User: The site on Cystatin-A from Lates mixes acidic and basic side chains with a little exposed hydrocarbon, and water competes for every polar group. How does a helical minibinder of 87 residues grip such a surface?

The target is MSGFSPEKLADENVQRICDQAKAEVEKTTSKTYEEFTAVKYKEQSGAGQTFIIKVRVDNWIHLSVYKNPSGKIMLNGVQQDKNKPDSIEPF

The starting binder is SSMLRALRGMSEAEMEELKREVQRMSAEEVRRMVDELVEAARGNAYALERFELLRDYLRENPGEEVEEMQSKLVYLLRVVRKQLRKQ

Backbone model:
Amino acid sequence: MSGFSPEKLADENVQRICDQAKAEVEKTTSKTYEEFTAVKYKEQSGAGQTFIIKVRVDNWIHLSVYKNPSGKIMLNGVQQDKNKPDSIEPF
Amino acid sequence: SSMLRALRGMSEAEMEELKREVQRMSAEEVRRMVDELVEAARGNAYALERFELLRDYLRENPGEEVEEMQSKLVYLLRVVRKQLRKQ
Repeated sequence: MSGFSPEKLADENVQRICDQAKAEVEKTTSKTYEEFTAVKYKEQSGAGQTFIIKVRVDNWIHLSVYKNPSGKIMLNGVQQDKNKPDSIEPF
Repeated sequence: SSMLRALRGMSEAEMEELKREVQRMSAEEVRRMVDELVEAARGNAYALERFELLRDYLRENPGEEVEEMQSKLVYLLRVVRKQLRKQ
């Protein structure tokens, strides 16, 4: 996938992005998550930024999140029922 | 270990002080602390997995900016602390 970074470990900034998306993720999946911890991610920069984030919940999910140039967060999609070793693939 | 017990027991103010201390570390000091955390985490699978992940990442990415290394270390300290306090 051209344009996406190598896989990086999460930090507080990526967790903040996850936290901002959490309510929409819960609505999309119809679940309430107690643990919601970013572990790894890939990012692509353009006009804004797209983040593909591996998140620990009860098991594992991957998020696709767009952050526009003004900093507004939009959830593009959620992949549920991932496994710990699953690689992060753009979507 | 005594390092993990200390982490578990830190107040929020102490965690902010630890964050500021980490933010003053060189890349070499961060790597050394991560190695110490890996050793301290033996016997705790959750902590060990997280600190080993960071140790291995830093070895595979030697050109990582020190600010990024510091940020990742602080993040994992907070994640592990939260988990330790659940027990």

Expert: It works mainly through helices 4 and 5. Binder L53, L54, Y57 and K72 surround the target's loop residue L9, while binder Y75 lies along target A10, D11, E12 and Q15. Salt bridges link binder K19 and R78 to target E12, and binder E49 to target K84. All structures and outcomes here come from prediction, not measurement, and real binding may differ.

User: Each step mutates the best design so far, the incumbent. Does binding rise after E68R?

Expert: No, it is predicted to fall sharply. Binder E68, in helix 5, sits near the like-charged target D11, so reversing its charge looks sensible. But the arginine finds no lasting partner, and binder L53 loses touch with target L9. Removing a repulsion evidently does not guarantee an attraction.

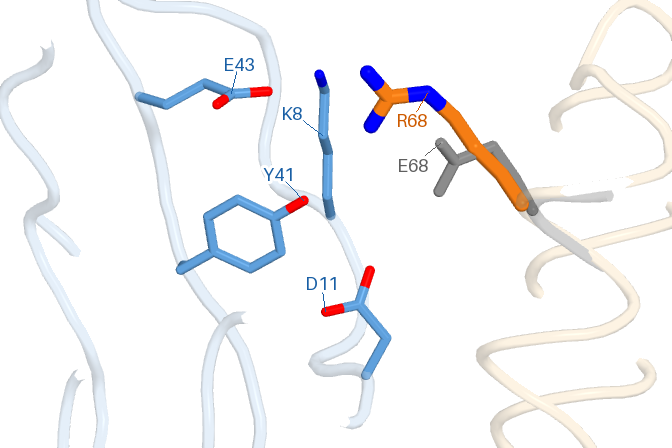
E68R near target K8, D11, Y41 and E43, with the old side chain gray, the new one orange and target residues blue. These views use one predicted model apiece and draw its polar contacts as dashes; the description keeps to bonds found in a majority of the models.

User: How do L53F, Y57W and R78K together compare with the incumbent?

Expert: They probably underperform it by far, and the model cannot place this binder reliably. In helix 4, L53 had rested against target L9, and Y57 against K8 and L9; in helix 5, R78 had paired with target E12. Larger rings might crowd the loop, but no single mutation can be blamed.

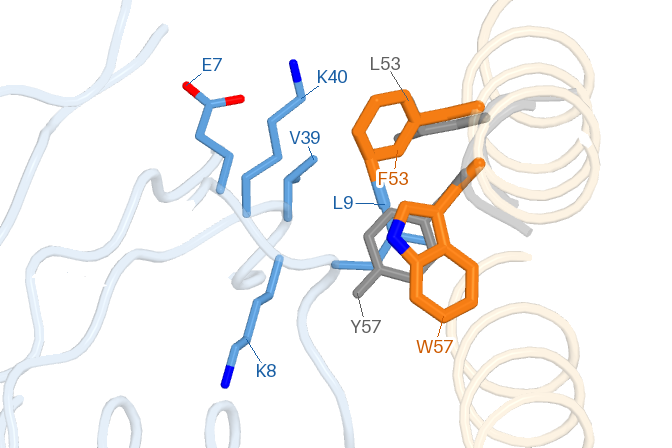
L53F and Y57W with target E7, K8, L9, V39 and K40.

User: Does E49Q strengthen the binder's hold?

Expert: No, predicted binding weakens. E49, in helix 4, forms a salt bridge with target K84, whereas glutamine only grazes that lysine. The side chains are similar in size, so the lost charge is the likely cause.

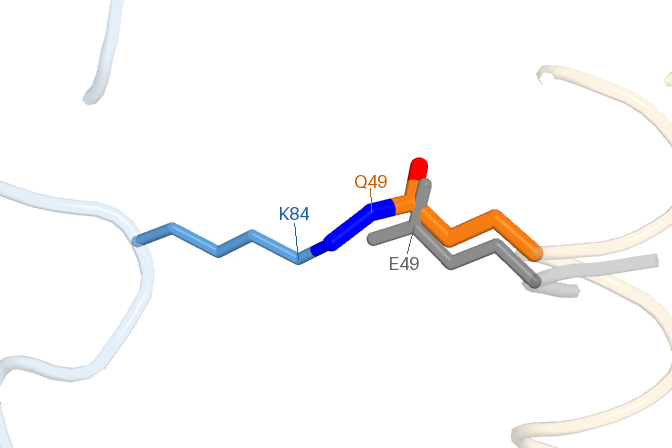
E49Q with target K84.

User: Would S71R outcompete the incumbent?

Expert: Yes, the predictions suggest it would. The short serine in helix 5 hardly reaches target D11 and E12. Arginine spans the gap and forms a salt bridge with D11, while binder E68 no longer sits close to that acid. Both changes plausibly help, and S71R is carried forward.

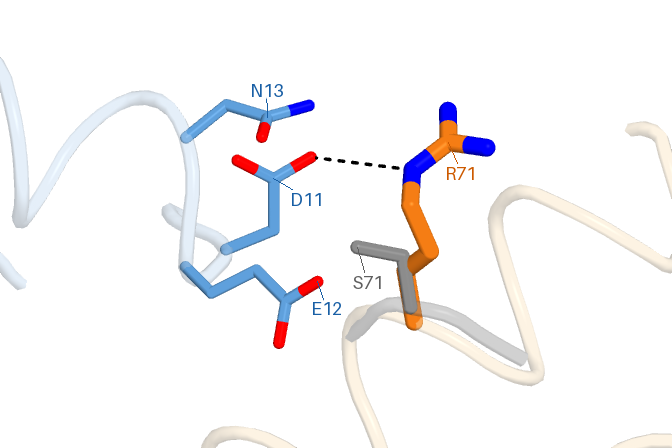
S71R with target D11, E12 and N13.

User: Does binding rise after K72Q?

Expert: No, the model predicts a steep fall. Glutamine in this helix 5 position leans on target L9 just as lysine does, although binder L53 loses a contact with target K40. These contacts do little to explain so large a drop.

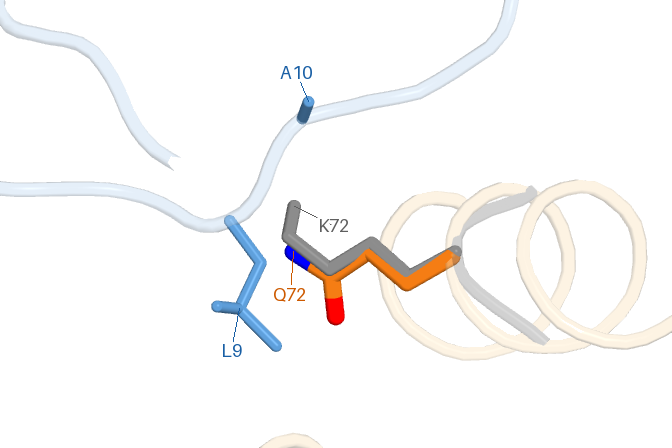
K72Q with target L9 and A10.

User: How does L53D measure up?

Expert: It probably outperforms the incumbent. Leucine lies against target L9 and K40, while aspartate only brushes L9, V39 and K84. Binder R50 also ends up near the like-charged target K84. The contacts offer no clear reason for the gain, though an acid may suit the nearby lysine. L53D joins S71R in the incumbent.

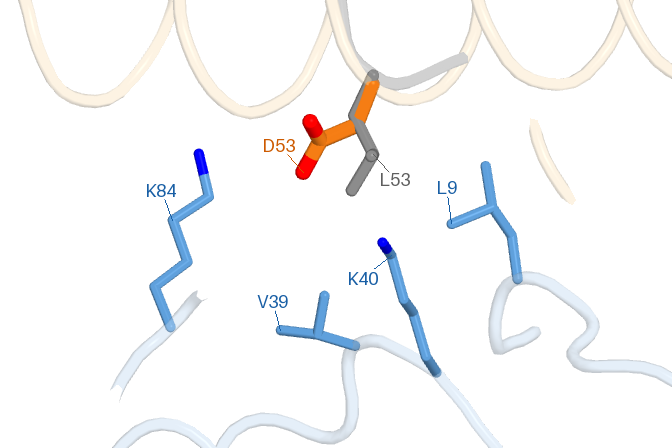
L53D with target L9, V39, K40 and K84.

User: Does E68R strengthen the hold in this background?

Expert: No, binding is expected to be much weaker. Neither glutamate nor arginine keeps contact with the target here, and binder R50 moves away from target K84, which should be harmless. The contacts leave the loss unexplained.

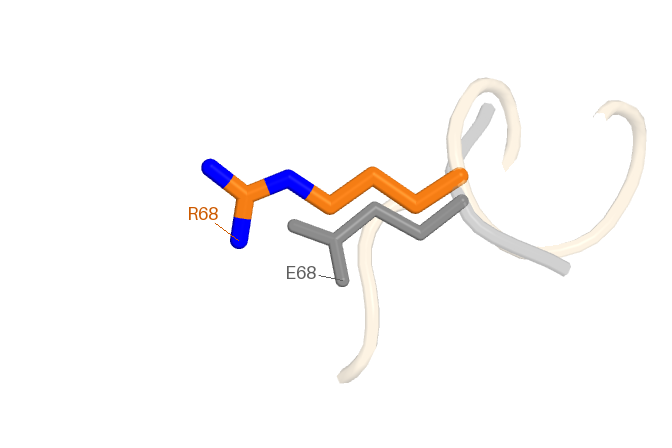
E68R, with no target residue close enough to be drawn.

User: Would K72Q outcompete the incumbent now that it carries D53?

Expert: No, it is predicted to lose heavily. K72 had rested on target L9, but with glutamine the binder's placement becomes too uncertain for new contacts to be read.

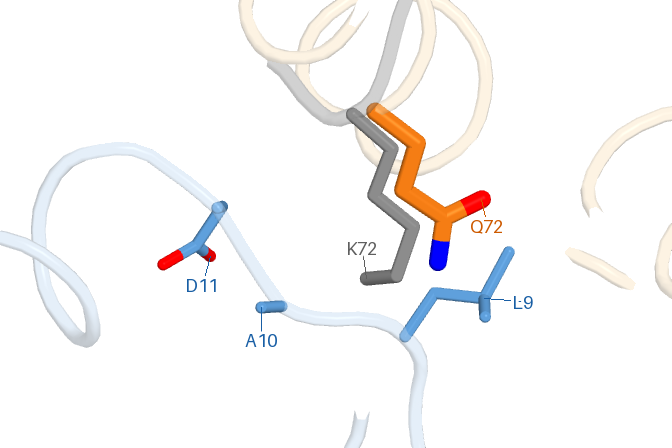
K72Q with target L9, A10 and D11.

User: Does binding rise after Q83N?

Expert: No, it stays flat in the prediction. Q83, late in helix 5, only skims target E35, and the shorter asparagine falls out of reach. So marginal a contact presumably contributes little. The incumbent keeps Q83.

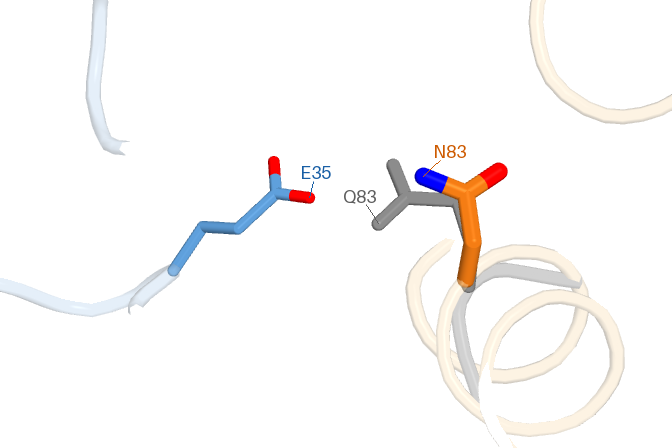
Q83N with target E35.

User: What about L48A, K72Q and Y75F together, against the incumbent?

Expert: They probably underperform it badly. Position 48, in helix 4, stays clear of the target either way, and Q72 still meets target L9. F75 keeps the ring's place in helix 5 but, lacking a hydroxyl, cannot hydrogen bond to target Q15 or the A38 backbone. Binder E68 returns toward target D11, while binder R50 leaves target R56 and K84. K72Q alone already fares poorly, so this says little about its companions.

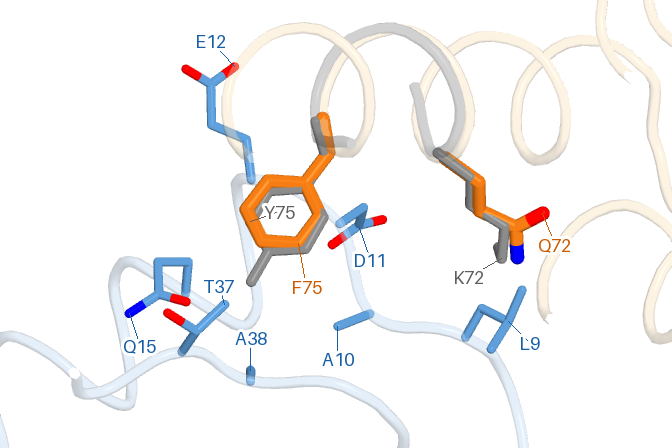
Y75F and K72Q with target L9, A10, D11, E12, Q15, T37 and A38.

User: Do R50A, E68D and K72Q together strengthen the hold?

Expert: Yes, predicted binding strengthens. Alanine at 50, in helix 4, removes a positive charge from beside target R56 and K84. D68 settles against target K8 in a salt bridge that E68 did not make, and Q72 stays on target L9. Elsewhere, binder K19 regains its pairing with target E12, and binder K86 pairs with target E34.

Better charge matching is a reasonable explanation, but no mutation is isolated, and Q72 may be helpful or merely tolerated in this company. All three are carried forward.

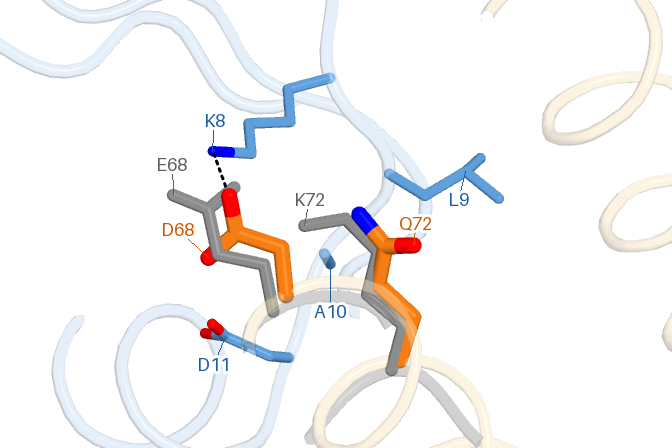
K72Q and E68D with target K8, L9, A10 and D11.

User: Would L54F outcompete this incumbent?

Expert: Plausibly not; the model has them evenly matched. Leucine and phenylalanine both sit against target L9 from helix 4, suggesting that either supplies enough nonpolar surface. L54 stays.

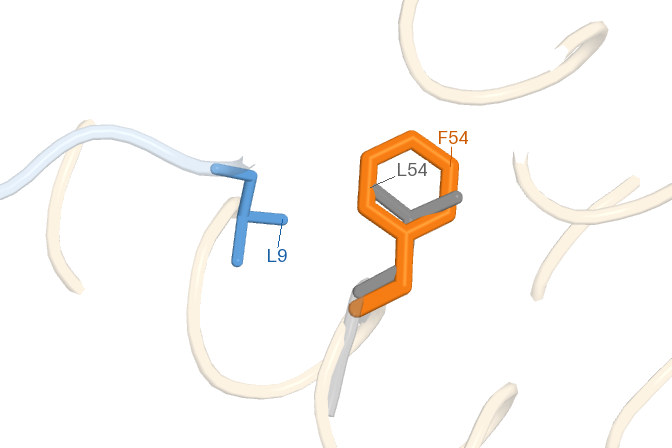
L54F with target L9.

User: Does binding rise after Y75F alone?

Expert: No, the prediction is about level. Phenylalanine gives up the hydrogen bonds to target Q15 and the A38 backbone, along with packing against A38, yet still covers A10, D11, E12 and Q15. The hydroxyl seems dispensable, perhaps because its bonds only replace those it would make with water. Y75 is retained.

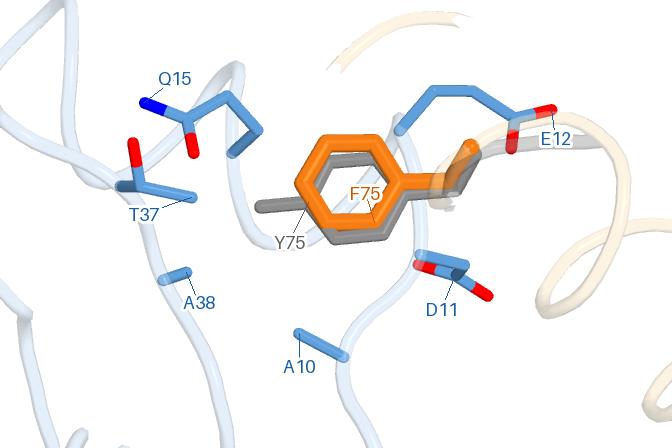
Y75F with target A10, D11, E12, Q15, T37 and A38.

User: How does E49N compare?

Expert: It probably underperforms the incumbent. E49 now forms salt bridges with target R56 and K84, and also lies against K84. The shorter, neutral asparagine manages only a hydrogen bond to that lysine. Together with E49Q, this suggests that an amide cannot replace the negative charge.

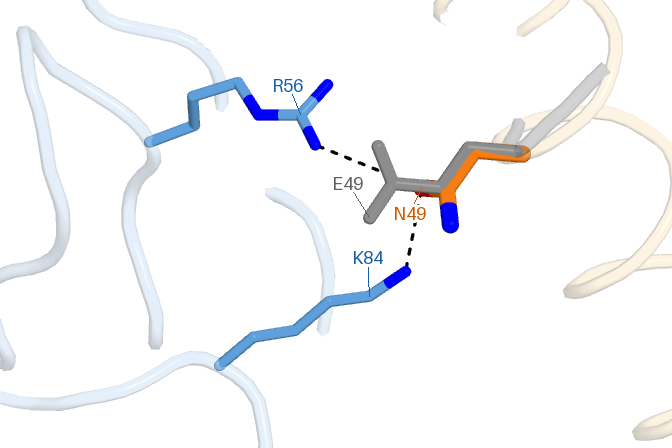
E49N with target R56 and K84.

User: Do Y57V, E64D and R71T together strengthen the hold?

Expert: No, the modelled binding is far weaker. V57 keeps target L9 but loses K8, the loop residue D64 gives up a faint touch on target K8, and T71 cannot form arginine's salt bridge with target D11. The binder also loses contacts from K19 to target E12, L54 to L9 and D68 to K8, though R78 picks up E12. The shorter side chains seem to loosen the grip on the loop, but their individual shares are unknown.

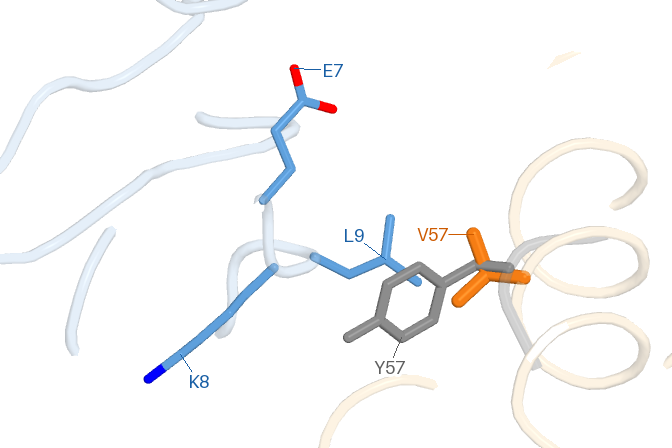
Y57V with target E7, K8 and L9.

User: Would D53N outcompete the incumbent?

Expert: No, it is expected to lose. In this incumbent, D53 forms a salt bridge with target K84. Asparagine has nearly the same shape but only brushes L9 and K84, and binder K86 loses target E34. That points to charge as the useful feature of aspartate here.

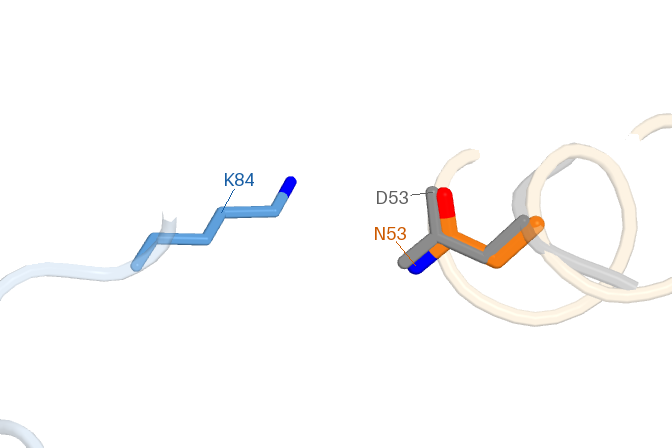
D53N with target K84.

User: Does binding rise after Y46W?

Expert: No, it is predicted to fall. Y46, in helix 4, hydrogen bonds to target E35 and lies across E35 and R56. Tryptophan keeps only R56, and the salt bridges from binder E49 to target R56 and binder K86 to target E34 disappear. The bulkier ring may be unable to reach E35 with its donor and may disturb neighboring pairs.

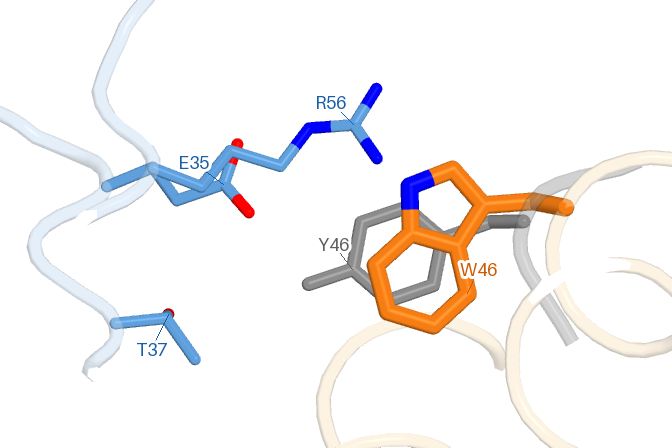
Y46W with target E35, T37 and R56.

User: How does Q72L compare with the incumbent?

Expert: It probably underperforms by a wide margin. Leucine still contacts target L9, and binder R71 gains packing against target D11, but binder Y57 and D68 lose packing against target K8, and binder K19 loses its bridge to target E12. A branched, nonpolar side chain may shift how the loop is seated, even though leucine against leucine looks natural.

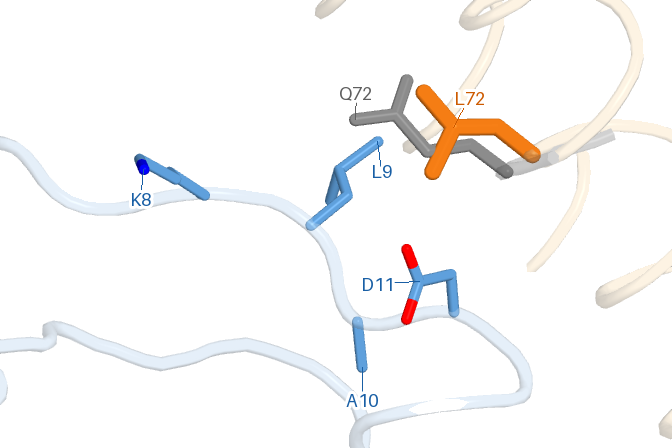
Q72L with target K8, L9, A10 and D11.

User: Which design is best overall?

Expert: The one carrying R50A, L53D, E68D, S71R and K72Q. It is predicted to bind far better than the start, with a confidently modelled interface.

Its sequence is SSMLRALRGMSEAEMEELKREVQRMSAEEVRRMVDELVEAARGNAYALEAFEDLRDYLRENPGEEVEDMQRQLVYLLRVVRKQLRKQ

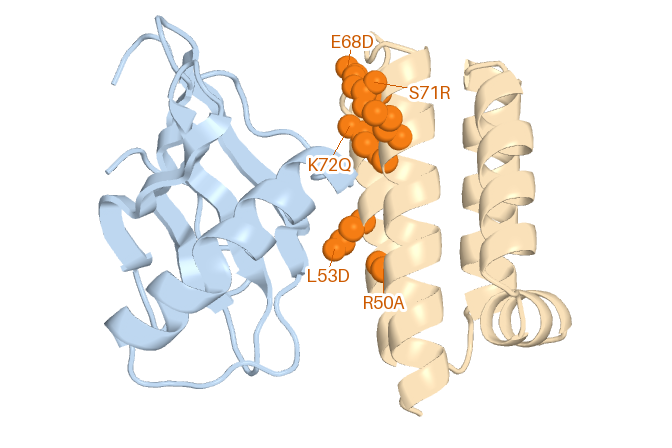
The whole final complex, with the target pale blue, the binder pale orange and side chains that differ from the start as orange spheres.

User: What does this target want from a binder?

Expert: The predictions favor a nonpolar seat for target L9, surrounded by well-placed charges. Binder L54 and Y57 form that seat, with phenylalanine equally acceptable at 54. An aromatic ring at binder 75 covers the stretch around target A10 to Q15, with or without a hydroxyl, and binder V79 rests on target T37. Tyrosine is preferred to tryptophan at binder 46, beside target E35 and R56.

The best-supported charges are binder E49 and D53, acids facing the target's basic patch of R56 and K84, and binder R71, which reaches target D11. Binder D68 opposite target K8 and a small neutral residue at binder 50 are favored only as a package with Q72. Binder K19, in helix 2, and K86, in helix 5, add pairings with target E12 and E34, though neither is tested directly.

The predictions argue against amides at binder 49 or 53, arginine at 68, leucine at 72, and shortening 57, 64 and 71 together. Glutamine at 72 fares well only alongside A50 and D68, so it should not be copied into another design on its own.